Biochemist: A loop arginine, offering both a charge and a flat face to pack against, stands out on our target, the Dictyostelium discoideum Rho GTPase-activating protein gacHH.

The target sequence is: SNKESLPFRRDVIEKVINHLRENSLDTEGIFRLSGNMESVRGIVKSFAHGEPNLSFEVHNISNALKHYLRSLDPPLIPYEFFLMLLDARKNEDAETIRNIFWKIPSDNRVVLTLLVDLMVKISENSNVNKMNSKNLSIVFGPTILKPRTPTLDRMALMTETQLQCGIIQTFIEDFHYIF

The starting antibody Fv is: VH: EVQLVESGGDLVQPGGSLRLSCAASGFTFSSYWMNWVRQAPGKGLEWVSFISDDSSVIYYADSVKDRFTISRDNAKKSLYLQMTSLRAEDTAVYYCARDDWEYFDLWGQGTLVTVSS VL: EIVMTQSPATLSVSPGERATLSCRASQSVYSDLAWYQQKPGQAPRRLIYGASTRATGIPARFSGSGSGTEFTLTISSLQSEDFAIYYCQQYEDWPLTFGGGTKVEIK

The two are predicted to dock like this:
């Protein structure tokens, strides 16, 4: 059967991010290391139902957030912003990236701000948790920024992926300028 | 026990194609980023390609990016490298390597690819 | 791309003596540097990551130091099993790159 997209629940995402902000900054490999798959699937369902269950080990919560965000349709950064952001990144134009960010719908902007702030805090403690801005960009690039129609061209896909990760890396490294 | 086992290395002519496989066992393969690294006979190590755990991020060395395709099958705990348009300079032992913060904590034994006319 | 240069290419050392291997990056890689050991006919083995952190199971005689562009691997009392080729690798930026290797051999 087809996997259905999950509803965007701003209040759930905010609760999960706040929980991780309080519990994950010292956790080695946060967002990169796996959790227990059965636990993660159950947690993702609780997010989709609007009743987040956060009584789990922190890797299960972080993996659940990652999988939840991956399952959103439209993604956290809506489809119409994909090509504009990639072009701005290709030109190394942080000012244009900032201008595009502020055009994103307000609920998405709030969630994106909280998520990137969490990534900044994690990366600032990377000597302990081992997750620098580059590592985090690999995790979140394709997770939150996706094309409406994926390309089948292998070279174009590689270029898009590099730019997707680059945008997240820019968000983290230039957080105070963009957000 | 935790291990990676490469296979598929062979003697091929220039312009040929070859598919390398890497079987993982003893760890949760789907949780790890993976790489291919090669070593020409008597030469040093050269990073070839990277793939993230869910295949959403893929990188290639410039020397191979038009000709090689990395992939993985998490259900089969396997990593692959599809090589096309092979050249003499692609002759090397190809290692499958498990990524640990972009350095490699687990290596297979390697499989030899020889490109010769 | 970041070019990694290792010196010397070959280091002849007597057992029990100290070996010092150098690795230079063409631009700062901060502390994102790993060292590998490769014995004849074998796959490489990770020794050091983060420039100075010894991997699990690696004997205390191996130590790494440095940051930025200059890095050193030291083997404080060379054992017979330590005769091998040693590679440094930066992981600050893509593409990931290795040095050309230093062969440590019996004097």
């Amino acid at each position: 059967s087809n996997k259905e997209s999950l509803p965007f629940r701003r209040d759930v995402i905010e609760k999960v991010i706040n929980h991780l902000r309080e519990n994950s900054l010292d956790t080695e490999g946060i967002f990169r290391l796996s959790g227990n798959m059965e636990s993660v699937r159950g947690i993702v369902k609780s997010f989709a139902h609007g009743e987040p269950n956060l009584s789990f080990e922190v890797h299960n919560i972080s993996n659940a957030l990652k999988h939840y965000l991956r399952s959103l349709d439209p993604p956290l950064i809506p489809y119409e912003f994909f090509l504009m952001l990639l072009d701005a990144r290709k030109n190394e134009d942080a000012e244009t990236i900032r201008n595009i960010f502020w055009k994103i719908p307000s609920d998405n902007r709030v969630v994106l701000t909280l998520l990137v702030d969490l990534m900044v805090k994690i990366s600032e403690n990377s000597n302990v948790n081992k997750m620098n801005s580059k590592n985090l960009s690999i995790v979140f690039g394709p997770t939150i920024l996706k094309p409406r129609t994926p390309t089948l061209d292998r070279m174009a896909l590689m270029t898009e992926t590099q730019l997707q990760c680059g945008i997240i890396q820019t968000f983290i490294e230039d957080f105070h300028y963009i957000f | 026990e935790v291990q990676l086992v490469e296979s598929g290395g062979d003697l091929v002519q220039p312009g040929g194609s070859l598919r390398l496989s890497c079987a993982a066992s003893g760890f949760t393969f789907s949780s790890y980023w993976m790489n291919w690294v090669r070593q020409a006979p008597g030469k040093g190590l050269e990073w070839v390609s990277f793939i993230s755990d869910d295949s959403s991020v893929i990188y290639y060395a410039d020397s191979v990016k038009d000709r090689f395709t990395i992939s993985r099958d998490n259900a089969k705990k396997s990593l692959y490298l599809q090589m096309t348009s092979l050249r003499a300079e692609d002759t090397a032992v190809y290692y499958c390597a498990r990524d640990d913060w972009e350095y490699f904590d687990l290596w297979g034994q390697g499989t030899l690819v020889t490109v010769s006319s | 791309e970041i070019v990694m240069t290792q010196s010397p290419a070959t280091l002849s050392v007597s057992p029990g003596e100290r070996a010092t291997l150098s690795c230079r990056a063409s631009q700062s890689v901060y502390s994102d540097l790993a060292w590998y050991q490769q014995k004849p006919g074998q796959a490489p083995r990770r020794l050091i990551y983060g420039a100075s952190t010894r991997a699990t199971g690696i004997p205390a005689r191996f130590s790494g130091s440095g940051s930025g562009t200059e890095f050193t691997l030291t083997i404080s009392s060379l054992q017979s099993e330590d005769f091998a080729i040693y590679y440094c690798q930066q992981y600050e930026d893509w593409p990931l790159t290795f040095g050309g290797g230093t062969k440590v051999e019996i004097k």

Structural biologist: Every structure and binding outcome here is a computed prediction, not a measurement. Numbering is sequential along each chain. Antibody residues are marked heavy or light; the rest are the target's.

Biochemist: The first design changes heavy Ser52 to Tyr and heavy Asp66 to Gly. The starting parent has no reliable pose to read contacts from. Will the target be bound less tightly?

Structural biologist: No, predicted binding is equally poor. The placement remains uncertain, and the parent stays.

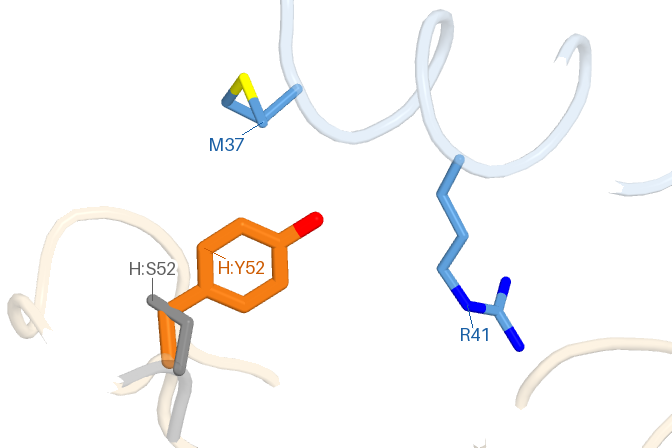
Heavy Ser52 to Tyr near target Met37 and Arg41 (blue), with the old binder overlaid on the new pose, the old side chain gray and the new orange. The close-ups each come from a single predicted structure, whose polar contacts are dashed; the description keeps to bonds found in a majority of the models.

Biochemist: Does combining heavy Asp66 to Gly, light Tyr30 to Gly and light Glu92 to Tyr compromise binding?

Structural biologist: No, it's a predicted improvement and becomes the parent. Light Tyr92 grazes Lys134 and neither glycine holds a contact, so the contacts hardly explain the gain.

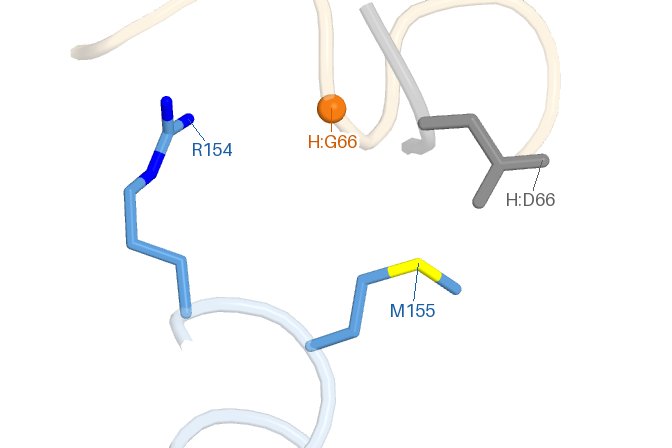
Heavy Asp66 to Gly, with target Arg154 and Met155.

Biochemist: Judge heavy Asp54 to Arg, heavy Tyr59 to His and heavy Trp101 to Glu. The old residues respectively salt-bridge Arg70, touch Gln162, and lie against Glu28 and Lys130. Does binding drop?

Structural biologist: No, it holds about steady in the prediction, so the parent stays. Heavy His59 hydrogen-bonds to Gln162 and heavy Glu101 to Asn132. These gains may offset heavy Arg54 facing the like-charged Arg70, and lost salt bridges to Arg32 and Lys134.

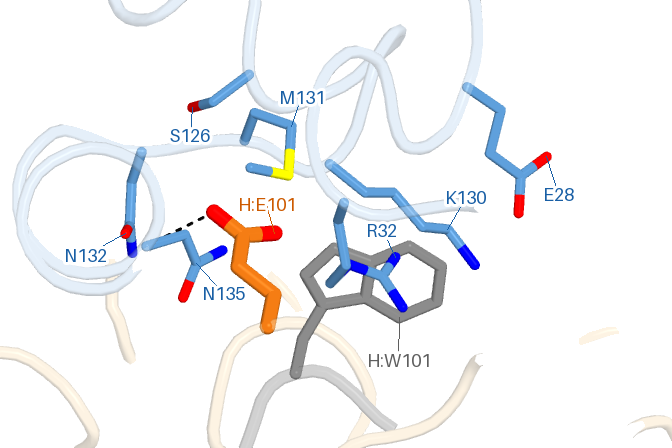
Heavy Trp101 to Glu, with target residues including Glu28, Arg32, Lys130 and Asn132.

Biochemist: Heavy Ser31 hydrogen-bonds to Ser34, heavy Asp100 brushes Arg32, and light Leu96 has no lasting contact. Will binding weaken after heavy Ser31 to Thr, heavy Asp100 to Glu and light Leu96 to Pro?

Structural biologist: No, it is predicted to be far tighter, making this the parent. Heavy Glu100's backbone hydrogen-bonds to Arg32, and heavy Glu102 settles against Asn135, bonding to its backbone. Heavy Thr31 only skims Ser34, as light Pro96 does Lys134. Together the substitutions may seat the third heavy-chain binding loop better.

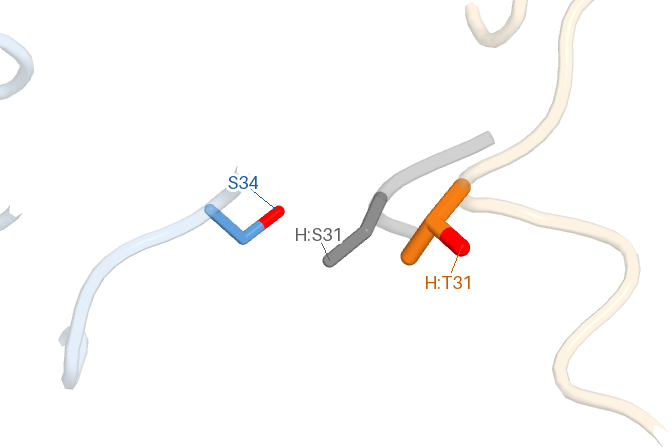
Heavy Ser31 to Thr, with target Ser34.

Biochemist: Do heavy Asp54 to Ser, heavy Ser55 to Gly and light Gly30 to Arg, all at positions now lacking stable contacts, compromise binding?

Structural biologist: No, modelled binding roughly matches the parent, which stays. None of the new residues engages the target. Heavy Ile58 gains contacts with Met158 and Gln162, perhaps balancing bonds heavy Glu102 loses to Lys134 and Asn135.

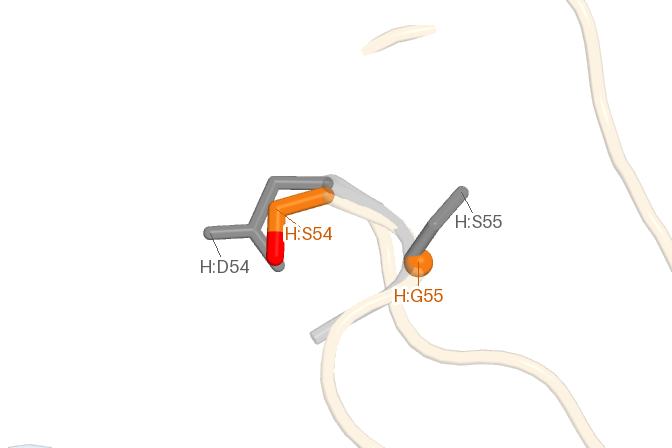
Heavy Asp54 to Ser and heavy Ser55 to Gly, with no target residue nearby.

Biochemist: Judge heavy Phe50 to Ile with heavy Tyr59 to Gln. The old rings rest on Ile138 and Gln162 respectively. Does binding drop?

Structural biologist: Yes, predicted binding drops sharply, and the parent stays. No credible pose remains. Losing two broad aromatic surfaces probably undermines the packing, though their effects can't be separated.

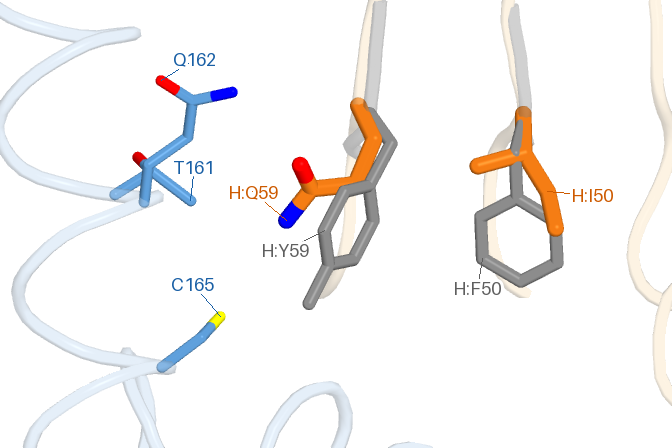
Heavy Phe50 to Ile and heavy Tyr59 to Gln, with target Thr161, Gln162 and Cys165 and the old binder overlaid on the new pose.

Biochemist: Heavy Thr31 skims Ser34, heavy Ile58 grazes Met158 and Gln162, and heavy Glu100's backbone bonds to Arg32. Will binding loosen after heavy Thr31 to Ser, heavy Ile58 to Tyr and heavy Glu100 to Asp?

Structural biologist: Yes, slightly, by prediction, so the parent stays. Heavy Ser31 bonds to Ser34, heavy Tyr58 meets Arg154 and Met158, and heavy Asp100 salt-bridges Lys130. Losing packing on Val139 and Glu28, plus heavy Glu102's bond to the Asn135 backbone, may outweigh that.

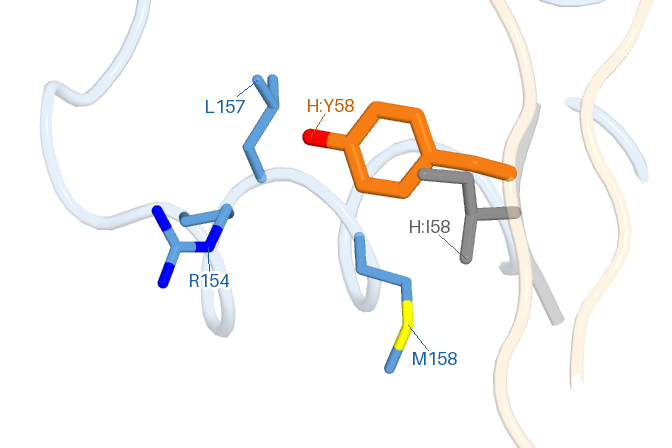
Heavy Ile58 to Tyr, with target Arg154, Leu157 and Met158.

Biochemist: Does heavy Phe50 to Trp alone, enlarging the ring against Ile138, compromise binding?

Structural biologist: Yes, it is predicted to, and the parent stays. The tryptophan still meets Ile138, but heavy Trp33 loses Val139 and heavy Glu102 loses the Asn135 backbone. The extra bulk probably displaces its neighbours.

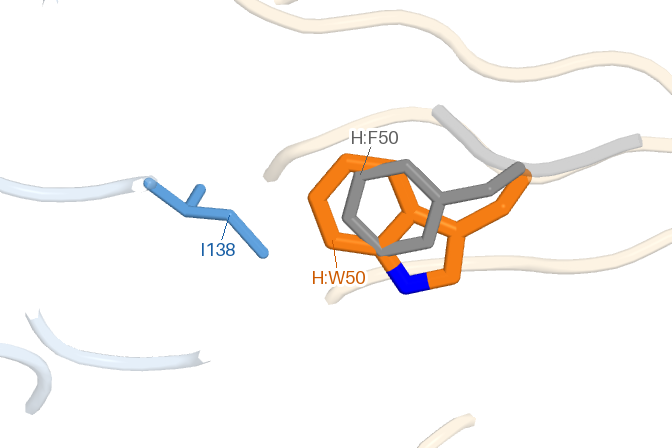
Heavy Phe50 to Trp, with target Ile138.

Biochemist: Judge heavy Asn35 to His with light Gly30 to Arg. Neither old residue keeps a target contact. Does binding drop?

Structural biologist: No, predicted binding climbs, and this becomes the parent. Neither new residue engages the target, and heavy Glu100 loses its Arg32 bond, so the contacts leave the gain unexplained.

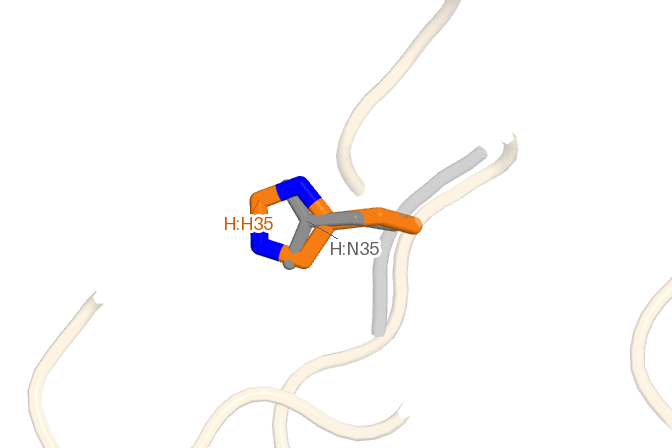
Heavy Asn35 to His, with no target residue nearby.

Biochemist: Heavy Leu106 has no regular partner on the target. Will binding be less tight after heavy Leu106 to Ile?

Structural biologist: No, about equally tight in the prediction, so the parent stays. The isoleucine also lacks a partner, which may be why, although packing appears elsewhere on Ser34, Pro142 and Met158.

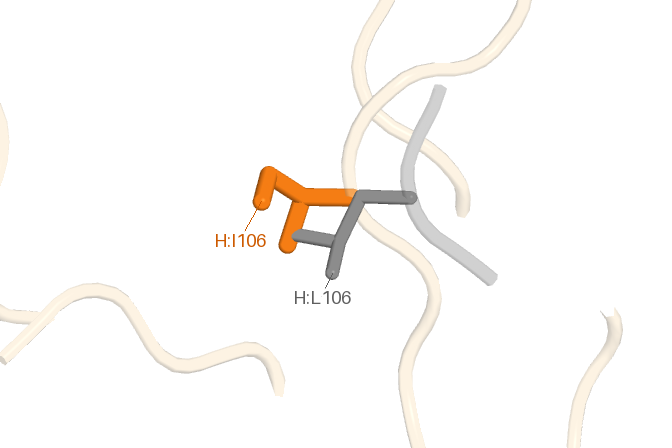
Heavy Leu106 to Ile, with no target residue nearby.

Biochemist: Light Tyr91 hydrogen-bonds through its backbone to Lys134. Does light Tyr91 to Trp compromise binding?

Structural biologist: Probably, according to the prediction, and the parent stays. The tryptophan lies against Lys134 and Ile138 but may crowd heavy Glu102, which loses contacts with Asn132, Lys134 and the Asn135 backbone.

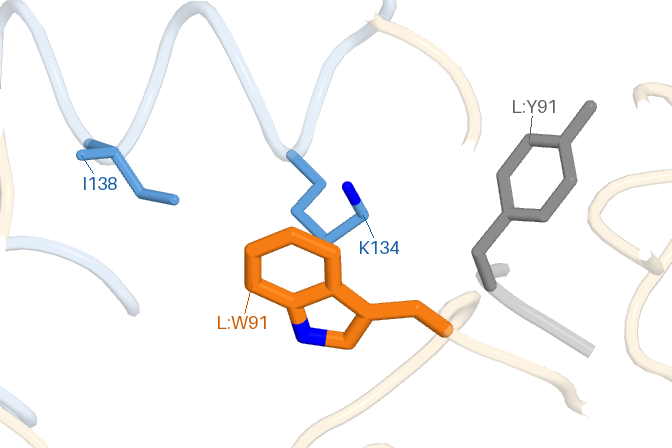
Light Tyr91 to Trp, with target Lys134 and Ile138.

Biochemist: Judge heavy His35 to Asn, heavy Glu100 to Lys and light Gly50 to Asp, all replacing residues without persistent contacts. Does binding drop?

Structural biologist: Yes, computed binding drops, so the parent stays. Light Asp50 gains a salt bridge to Lys130, while the other two remain unengaged. The cost may be indirect, from the charge reversal or the missing histidine.

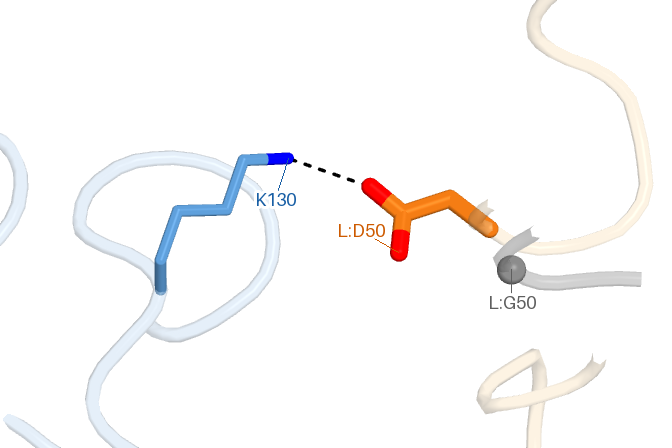
Light Gly50 to Asp, with target Lys130.

Biochemist: Take heavy His35 to Asn, light Arg30 to Lys and light Tyr91 to Trp. Only the tyrosine holds a contact, with Lys134. Will the target be bound less tightly?

Structural biologist: Yes, slightly less in the prediction, and the parent stays. Light Trp91 leans on Lys134, and heavy Glu102 again loses the Asn135 backbone, consistent with crowding.

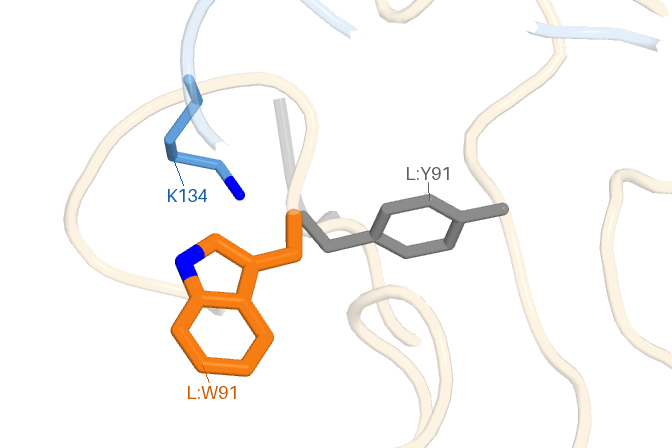
Light Tyr91 to Trp, with target Lys134.

Biochemist: Now take heavy His35 to Asn, heavy Phe50 to Trp and light Arg30 to Lys. Only the phenylalanine holds a contact, with Ile138. Does this compromise binding?

Structural biologist: Yes, predicted binding suffers, and the parent stays. Heavy Trp50 keeps Ile138, but heavy Val57 loses Pro142 and heavy Asp99 loses its Arg32 salt bridge. Bulk is again a plausible contributor.

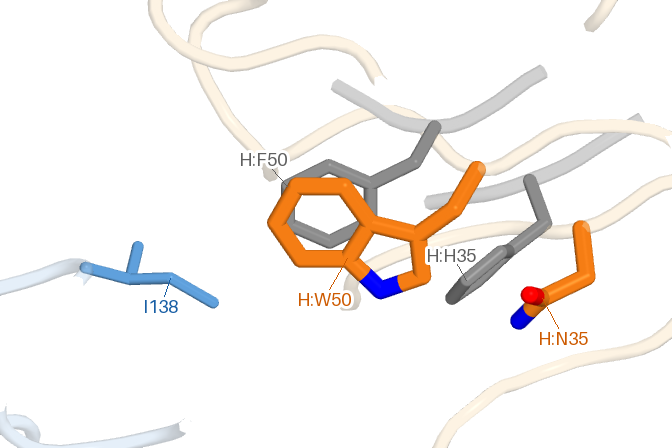
Heavy Phe50 to Trp and heavy His35 to Asn, with target Ile138.

Biochemist: Which design is best overall?

Structural biologist: The current parent, predicted to bind far better than the start, with moderate confidence in its interface. It carries heavy Thr31, His35, Gly66 and Glu100, and light Arg30, Tyr92 and Pro96.

Its sequence is: VH: EVQLVESGGDLVQPGGSLRLSCAASGFTFSTYWMHWVRQAPGKGLEWVSFISDDSSVIYYADSVKGRFTISRDNAKKSLYLQMTSLRAEDTAVYYCARDEWEYFDLWGQGTLVTVSS VL: EIVMTQSPATLSVSPGERATLSCRASQSVRSDLAWYQQKPGQAPRRLIYGASTRATGIPARFSGSGSGTEFTLTISSLQSEDFAIYYCQQYYDWPPTFGGGTKVEIK

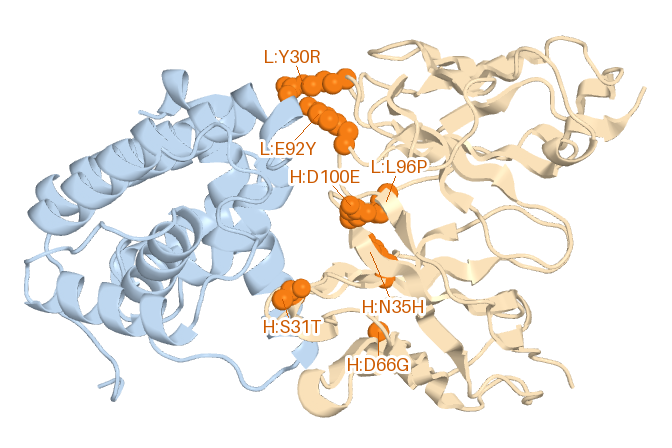
The final complex, with the target pale blue, the binder pale orange and side chains differing from the start as orange spheres.

Biochemist: What does this target want from a binder?

Structural biologist: The predictions favor aromatic and acidic side chains around Arg32: heavy Trp33 and Trp101 pack against it and heavy Asp99 pairs with its charge, though one combination tolerates replacing heavy Trp101. They also favor a hydrogen-bond acceptor, heavy Glu102, reaching Asn132 and Asn135, with light Tyr91 and Trp94 meeting Lys134.

The target's helices suit hydrophobic partners: heavy Phe50 and Val57 on Ile138, heavy Ile58 and Tyr60 on Met158, and heavy Tyr59's ring on Gln162. Heavy His35 seems worth keeping, although no design isolates it.

The predictions argue against removing the rings at heavy 50 and 59 together, against tryptophan at heavy 50 and probably light 91, and against buying new contacts at the cost of heavy Glu102's bond to the Asn135 backbone.